# Fitting a minibinder to a zinc-responsive transcriptional regulator

The surface covered by this 70-residue minibinder lay across helices and loops of a zinc-responsive transcriptional regulator, where aromatic and aliphatic side chains sat among charged ones. Every structure and outcome described here was computed, and none was measured.

Target sequence: MSGAEHEETSKGDSFTIGAVVDLLSEEFPDLTISKIRFLESKQLVTPARSPSGYRHFRTSDVERIRYILRAQRDNFWPLKVIREALDAMDRGLEPAPTLGSTPTAPPVEPPSVPGAAELLTPPSKLRITLAELAQSAHTSEAYIESLVGYGLIVPDEAGHVDGYAIPVATSAAVLASYGLEPRHLRTFRTAAEREVGLAQQLNPRHDDDSGEERLGEMLHEFLTLHAALVQAGVARSRHS

Starting binder: MKKEIKMKKIIKIKVDKDYKTGKNVVEEIAEEYGGIPVYFNEETGELYISDFLSPKSAEKLAEIILERLK

Backbone model:
């Protein structure tokens, strides 16, 4: 039974300086402890210190060292350029691929919202009663009738709705559990109607399909903008 | 000229200038590029560079040294 004081320090995100050299030695066979100390002395990497004074490198510190070593080995970058690249990466930027270029923001994935084609998809052949809608949305018929009264659900002359009513009623019912009654949702309905109307007004249908394509794209952008504004607003409230 | 640099742990580059000037240039470059083992022999005028660098990067270093010695 072997207990080794320093061998047990190679936990998932706490490495001794010797463990760092071992981890990187396959890619960098000539790497030494002195090289790591040099990088630290230049403030390119800043490991934590244990109570006993030993350096503790996190996994992120190891990946930082790997980046520095590749930049020196493969690109022959001066330390100033490497430092600038590391500073940009610490701000979430992608460092420039060549010397003298400018760091760029990474490609940002837009919020996951329905695409243009999806927004223009006709409803399925599903036709349901308000009682069936209440059941599908897990709410009461009285609540569905309130949504009808405020224009969030619009039945046809036969008293039926299409399948798009299900997510409307479902989301509204969930919001009701937070205390948002149908009268509070009217502004959401009117905003959606204004956006659809504006998009139709700016992208009128013609004999070709170009107006329809632009309509779908514009509606998609309205949703993308809203989701992005919500995300930015949440981020600001959490940092203040 | 440096495309035929020997592939050893240390790459030799002969400095034709005054050896003290050559040493100063090498030291400036070693400071600027940092952490690359570089030895300059003042008696022979020869530069030894660790084979840590890729061959392409070693060529760049040799070119930089020659340019600064002009």
């Amino acid at each position: 039974m072997s207990g080794a004081e320093h061998e047990e320090t190679s936990k998932g995100d706490s490495f001794t300086i010797g463990a760092v050299v071992d981890l990187l030695s396959e890619e960098f066979p000539d790497l030494t402890i002195s090289k790591i100390r040099f990088l630290e002395s230049k403030q390119l990497v800043t490991p934590a210190r244990s109570p006993s004074g030993y350096r503790h490198f996190r996994t992120s510190d190891v990946e930082r060292i790997r980046y520095i070593l590749r930049a020196q080995r493969d690109n022959f970058w001066p330390l100033k350029v490497i430092r600038e690249a590391l500073d940009a990466m610490d701000r979430g930027l992608e460092p420039a691929p060549t010397l003298g270029s400018t760091p760029t923001a990474p490609p940002v994935e837009p919020p996951s919202v329905p695409g243009a084609a999806e927004l223009l998809t006709p409803p399925s052949k599903l036709r349901i009663t308000l009682a069936e809608l209440a059941q599908s949305a897990h709410t009461s018929e009285a609540y569905i009738e309130s949504l009808v009264g405020y224009g969030l659900i619009v039945p046809d002359e036969a008293g039926h709705v299409d399948g798009y009513a299900i997510p409307v009623a479902t989301s509204a019912a969930v919001l009701a559990s937070y205390g948002l009654e149908p009268r509070h949702l009217r502004t959401f309905r009117t905003a959606a109607e204004r956006e659809v109307g504006l998009a139709q007004q700016l992208n009128p249908r013609h004999d070709d399909d170009s107006g329809e394509e632009r309509l779908g794209e514009m509606l998609h952008e309205f949703l993308t903008l809203h989701a992005a504004l919500v995300q930015a607003g949440v981020a600001r409230s959490r940092h203040s | 000229m440096k495309k035929e640099i020997k592939m050893k742990k240390i790459i030799k580059i002969k400095v034709d200038k005054d050896y003290k000037t050559g040493k100063n240039v090498v030291e400036e470059i070693a400071e600027e590029y940092g952490g690359i083992p570089v030895y300059f022999n003042e008696e022979t005028g020869e530069l030894y560079i660790s084979d840590f660098l890729s061959p392409k990067s070693a060529e760049k270093l040799a070119e930089i040294i020659l340019e600064r010695l002009k």

On the binder's second helix, Glu31 formed a salt bridge with target Lys42, and Glu32 made a backbone hydrogen bond with target Leu79. Binder Tyr33 lay against the target's Phe76, Trp77 and Pro78. Binder Phe52 rested on target Leu69, Gln72 and Arg73, while the binder's Ile36, Leu53, Ser57, Lys60, Leu61 and Ile64 surrounded target Phe76.

Each mutant was made from, and compared with, the best design so far, called the reference. All edited residues belong to the binder.

## Around target Phe76 and Asp30

The first mutant combined Ser50 to Thr, Leu53 to Arg and Leu61 to Asp. The modelled interface deteriorated sharply, leaving no reliable pose. Ser50 had lacked a steady target contact, but both leucines had packed on target Phe76. Replacing them with charged groups probably spoiled that nonpolar enclosure, although no edit could be blamed individually.

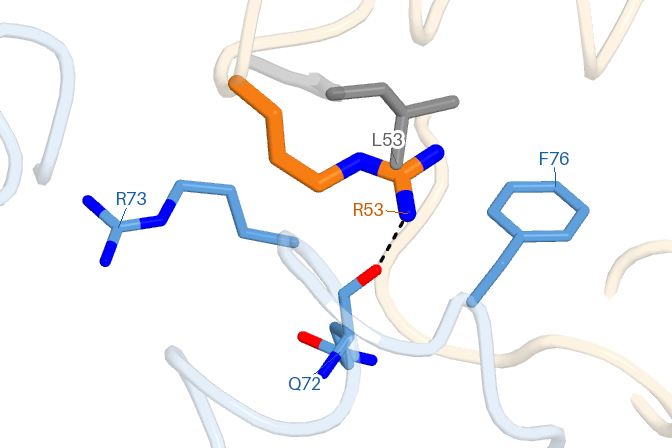
Leu53 to Arg near target Gln72, Arg73 and Phe76, with the old side chain gray, the new one orange and target residues blue. Here and below, any dashes link polar atoms that lie close in one sampled model; the text goes by what most predictions agree on, which may be fewer bonds.

Glu32 to Ala, Ile36 to Asn and Ser50 to Arg were together predicted to be strongly deleterious, and the binder could not be placed with confidence. Ile36 had packed on target Phe76, and Ser50 had no steady partner. Glu32 had bonded to target Leu79 through backbone atoms that alanine also has, so the cause remained unclear.

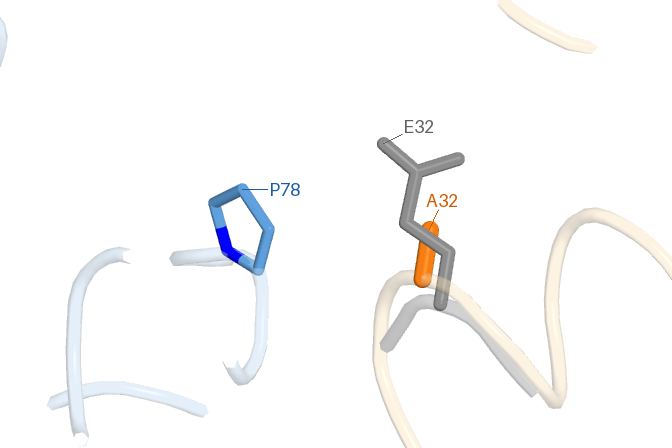
Glu32 to Ala beside target Pro78.

With Asp51 to Lys and Ile64 to Leu, the modelled interface improved, and this mutant became the reference. Loop residue Asp51 had sat close to the like charge of target Asp30, whereas lysine only grazed that residue. In the third helix, Leu64 packed on target Phe76 as isoleucine had, though binder Leu53 stopped doing so. Relief of charge repulsion was a plausible explanation, but the edits were never separated.

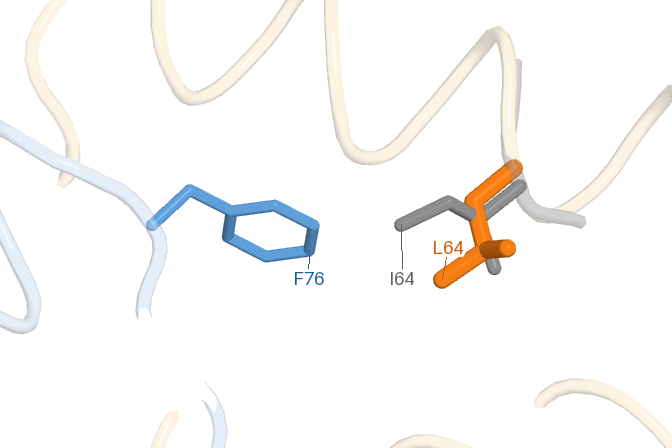
Ile64 to Leu beside target Phe76.

Leu61 to His, also in the third helix, was predicted to be deleterious. Leucine had packed on target Phe76, while histidine found no steady contact. Binder Ile36 also left that ring, although Leu53 gained packing on target Arg73. The more polar, flat imidazole apparently suited this spot less well than an aliphatic side chain.

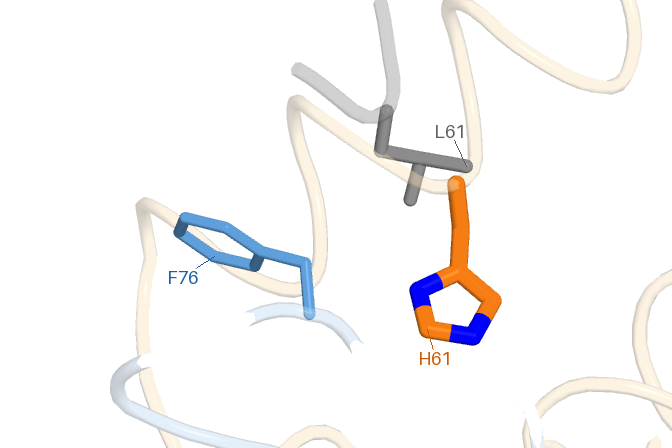
Leu61 to His beside target Phe76.

## The loops facing target Gln72 and Arg73

Ser54 to Asp alone made the modelled interface deteriorate severely, with no dependable pose. This loop serine had packed on target Arg73 and made two hydrogen bonds to its backbone, one from the main chain and one from the hydroxyl. Aspartate cannot replace the hydroxyl as a donor, and its charge may also have been unwelcome near target Asp74.

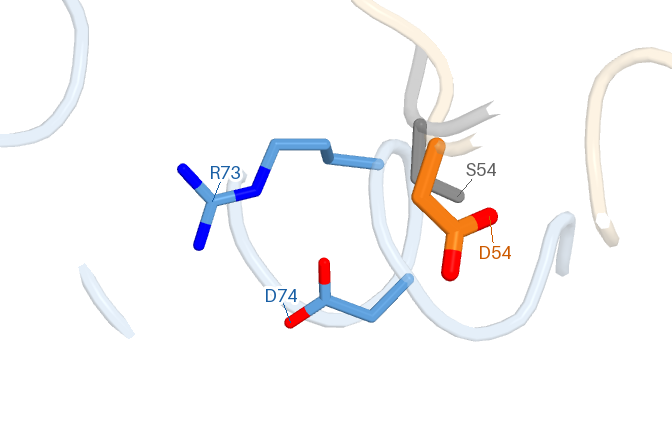
Ser54 to Asp beside target Arg73 and Asp74.

The combination of Lys3 to Tyr, Glu4 to Val, Tyr33 to Lys and Phe52 to Ile was predicted to be highly deleterious and gave no trustworthy placement. Lys3 and Glu4, in the first helix, had made little or no target contact. Tyr33, however, had covered target Phe76 to Pro78 and hydrogen-bonded to target Gln72, while Phe52 had packed on target Phe28, Leu69, Gln72 and Arg73. Losing two broad aromatic surfaces was the likeliest cause.

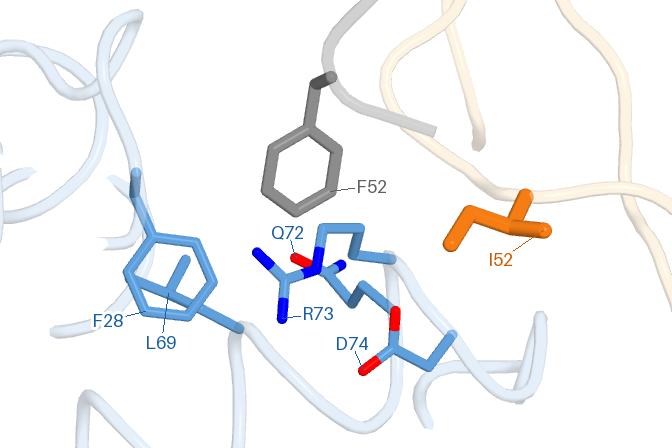
Phe52 to Ile, laid onto the earlier design's pose, near target Phe28, Leu69, Gln72 and Arg73.

Under Gly34 to Met, Gly35 to Phe, Ser54 to Asn and Lys60 to Glu, the modelled interface deteriorated greatly and the pose became uncertain. The backbone of Gly34 had bonded to target Gln72, and Gly35 had brushed target Lys35 and Phe38. Ser54 had held target Arg73, and Lys60 had lain against target Phe76. Crowding in the glycine loop or loss of the serine hydroxyl could each have contributed.

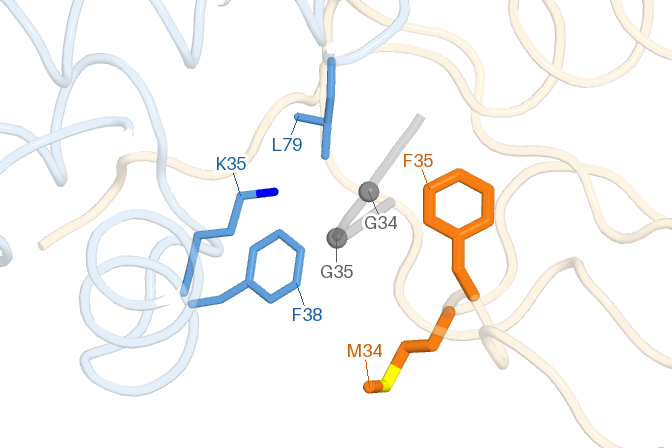
Gly34 to Met and Gly35 to Phe, laid onto the earlier design's pose, near target Lys35, Phe38 and Leu79.

Leu53 to Met was predicted to be strongly deleterious, yielding no convincing pose. In the reference, this leucine only skimmed target Gln72, Arg73 and Phe76, so the contacts did not explain such a large effect. Its branched shape may have supported the loop between binder Phe52 and Ser54.

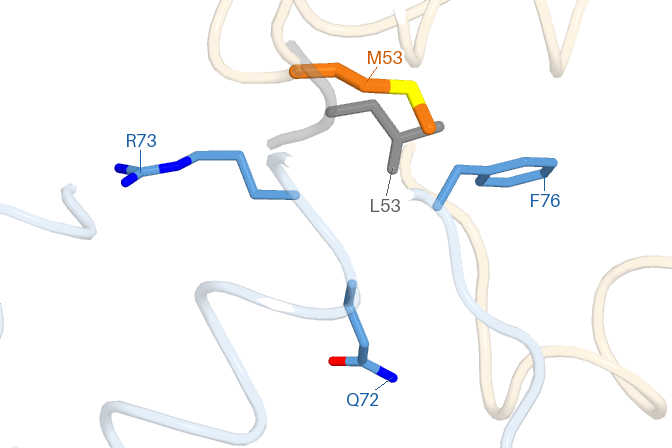
Leu53 to Met near target Gln72, Arg73 and Phe76.

Pairing Gly34 to Met with Leu53 to Phe also caused the modelled interface to deteriorate steeply, without a credible pose. Gly34 had supplied a backbone hydrogen bond to target Gln72, perhaps using a conformation that only glycine adopts easily. Alternatively, an aromatic ring may have fitted poorly where Leu53 had made its light contacts.

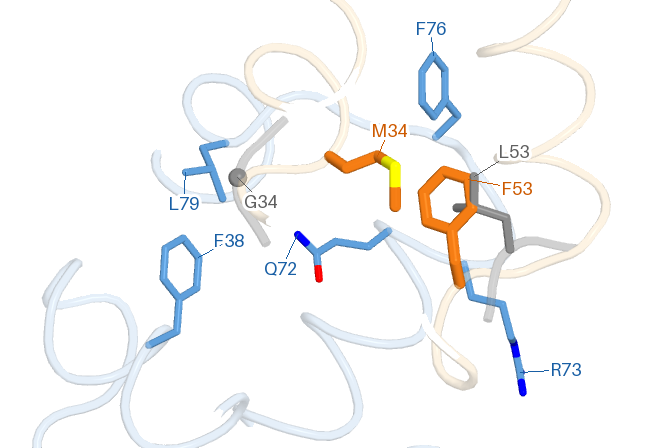
Gly34 to Met and Leu53 to Phe, laid onto the earlier design's pose, near target Phe38, Gln72, Arg73 and Phe76.

## Between target Phe38 and Asp74

Gly35 to Leu was predicted to be beneficial and was carried into a new reference. Glycine had grazed target Lys35 and Phe38, whereas leucine lightly touched target Phe76. The binder's neighbouring Ile36 switched its packing from target Phe76 to Phe38. The gain may therefore have come from resettling the loop between the two rings more than from leucine's own contact.

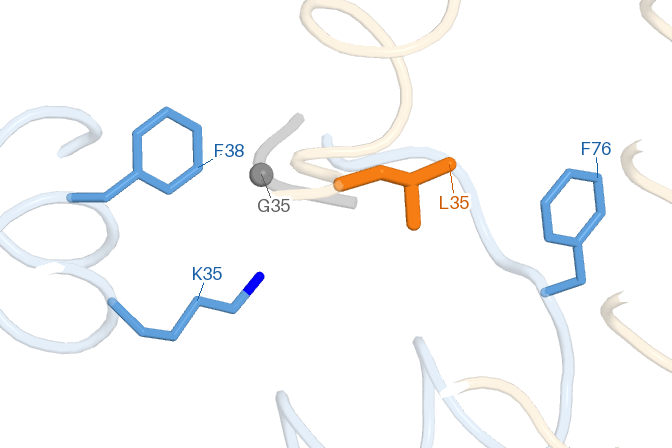
Gly35 to Leu near target Lys35, Phe38 and Phe76.

When Phe52 to Ala accompanied Ser54 to His, the modelled interface deteriorated drastically and no pose could be trusted. Alanine could hardly span the patch from target Phe28 to Arg73 that phenylalanine had covered. Histidine added bulk where serine had fitted against the backbone of target Arg73. Either edit might have sufficed.

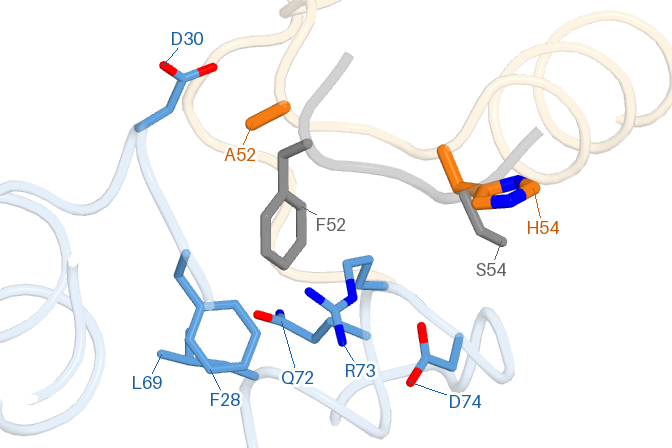
Phe52 to Ala and Ser54 to His near target Phe28, Leu69, Arg73 and Asp74.

Val38 to Ala, in the binder's second strand, was predicted to be neutral, and the reference stayed as it was. Neither side chain made steady contact with the target.

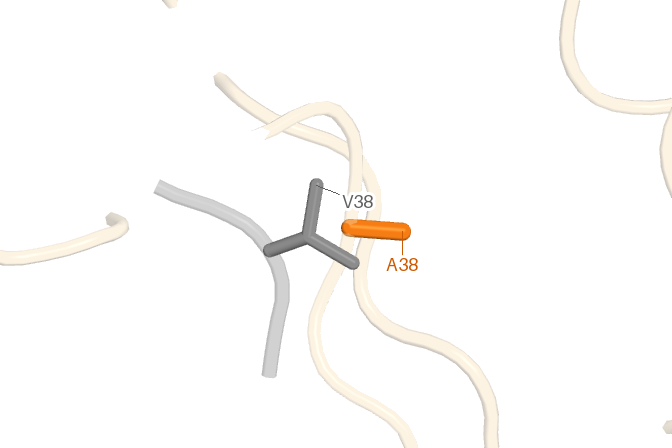
Val38 to Ala, with the old binder laid onto the new pose and no target residue close enough to draw.

The modelled interface improved with Lys2 to Leu, Val15 to Thr and Ile36 to Gly, and all three were kept. Positions 2 and 15, in the first helix and a loop, had no steady target contact before or after. Ile36 had packed on target Phe38, and glycine gave up that contact. The contacts thus did not explain the gain, but they showed that a large side chain at position 36 was dispensable here.

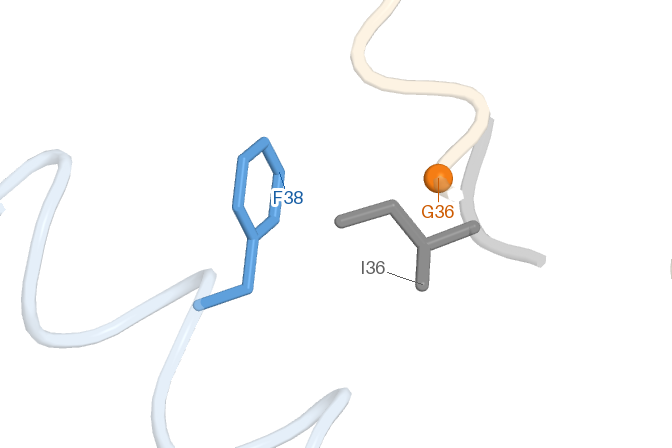
Ile36 to Gly beside target Phe38.

## The aromatic contacts and the binder's periphery

Tyr33 to Phe, Phe52 to Asn and Leu64 to Ala were jointly predicted to be very deleterious, leaving the binder's placement unresolved. Phenylalanine retained the ring that had met target Phe76, Trp77 and Pro78. The other edits removed much more nonpolar surface, from the patch around target Leu69 and from beside target Phe76. They were the stronger suspects, although a role for the tyrosine hydroxyl could not be excluded.

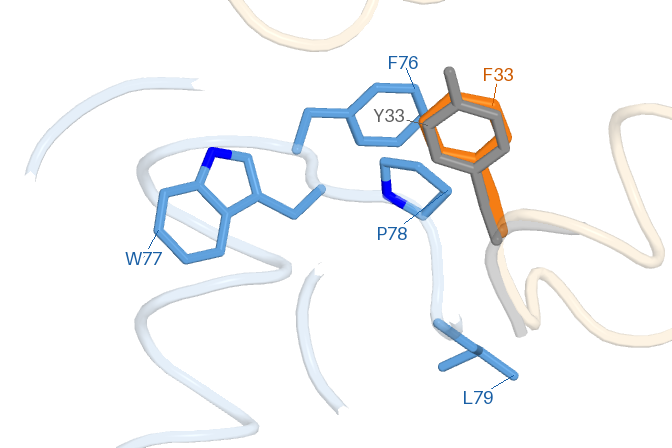
Tyr33 to Phe near target Phe76, Trp77, Pro78 and Leu79.

A mutant carrying Lys20 to Glu, Pro37 to Leu, Val38 to Ala and Glu63 to Lys was predicted to be beneficial and replaced the reference. None of the original residues had steadily contacted the target, and among the replacements only loop residue Leu37 brushed it, at Lys35 and Phe76. Binder Leu35 gained packing on target Phe38. Meanwhile, binder Gly34 lost a backbone hydrogen bond to target Lys35, and binder Ser54 and Ser57 stopped packing on target Arg73 and Phe76, respectively. Removing proline may have let the loop settle differently, but the two helical charge reversals could also have mattered.

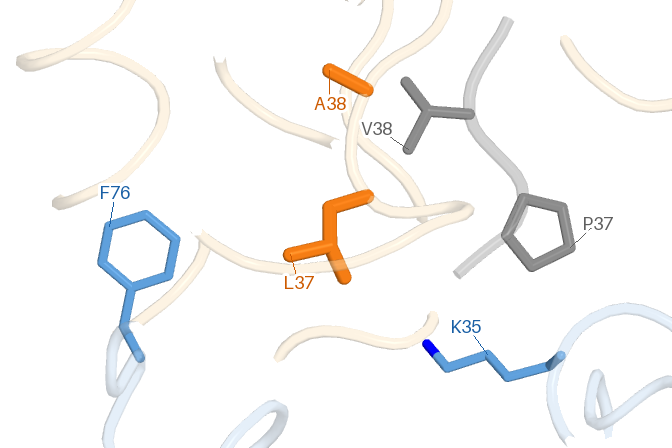
Pro37 to Leu and Val38 to Ala near target Lys35 and Phe76, with the old binder laid onto the new pose.

Ile5 to Phe left the modelled interface essentially unchanged and was not retained. This position in the first helix had no steady target contact with either side chain.

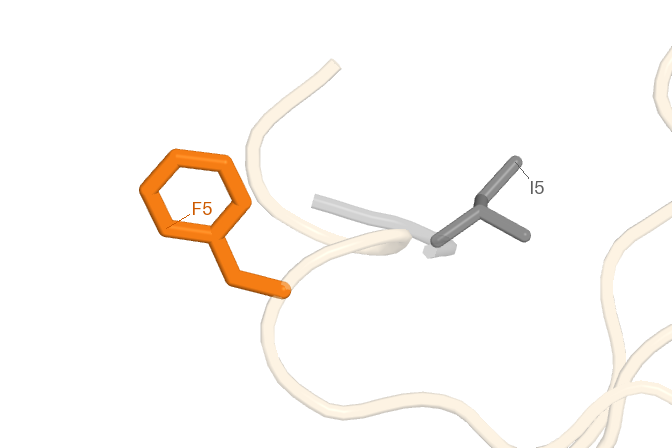
Ile5 to Phe, with the old binder laid onto the new pose and no target residue within drawing range.

Gly22 to Arg in the second helix, together with Tyr39 to Lys in the second strand, was predicted to be neutral, so the reference stood. Neither position engaged the target steadily before or after, which probably left the added charges with little to influence.

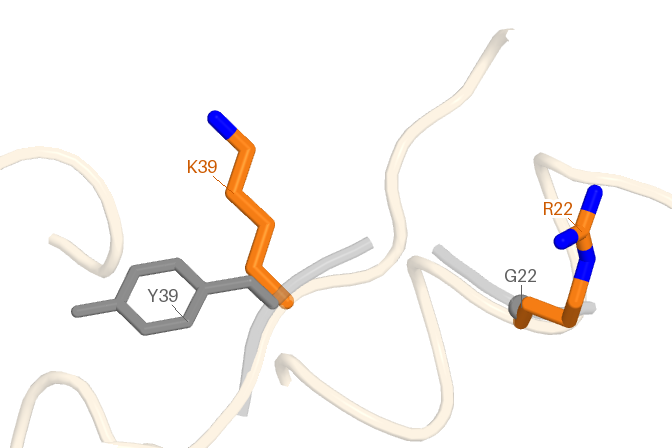
Gly22 to Arg and Tyr39 to Lys, with the old binder laid onto the new pose and no target residue near enough to show.

## What the target's surface favored

The best design retained Lys2 to Leu, Val15 to Thr, Lys20 to Glu, Gly35 to Leu, Ile36 to Gly, Pro37 to Leu, Val38 to Ala, Asp51 to Lys, Glu63 to Lys and Ile64 to Leu. Its interface was modelled with confidence and was predicted to be far better than that of the starting binder.

Final binder: MLKEIKMKKIIKIKTDKDYETGKNVVEEIAEEYGLGLAYFNEETGELYISKFLSPKSAEKLAKLILERLK

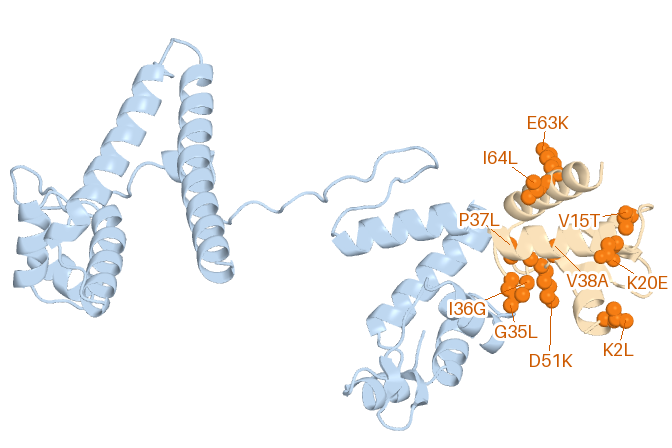
The final complex, with the target pale blue, the binder pale orange and side chains that differ from the start as orange spheres.

The predictions favored enclosing target Phe76 with the binder's Tyr33, Leu61, Leu64 and the aliphatic stem of Lys60. They also favored an aromatic ring at binder position 52, across target Phe28, Leu69, Gln72 and Arg73, and leucine at position 35, against target Phe38. Evidence for both binder aromatics came only from combined edits.

Among polar contacts, the best model used binder Ser54 and Ser57 as small hydrogen-bond donors to the target backbone around Arg73. It kept binder Glu31 paired with target Lys42 and the backbone of binder Glu32 bonded to target Leu79, and it placed Lys51 against target Asp30.

The predictions argued against polar or charged replacements for binder Leu61 and against replacing Ser54 or Leu53, even conservatively in the case of the leucine. More tentatively, they disfavored a bulky side chain at binder position 34, the loss of either aromatic ring, and an acidic residue facing target Asp30.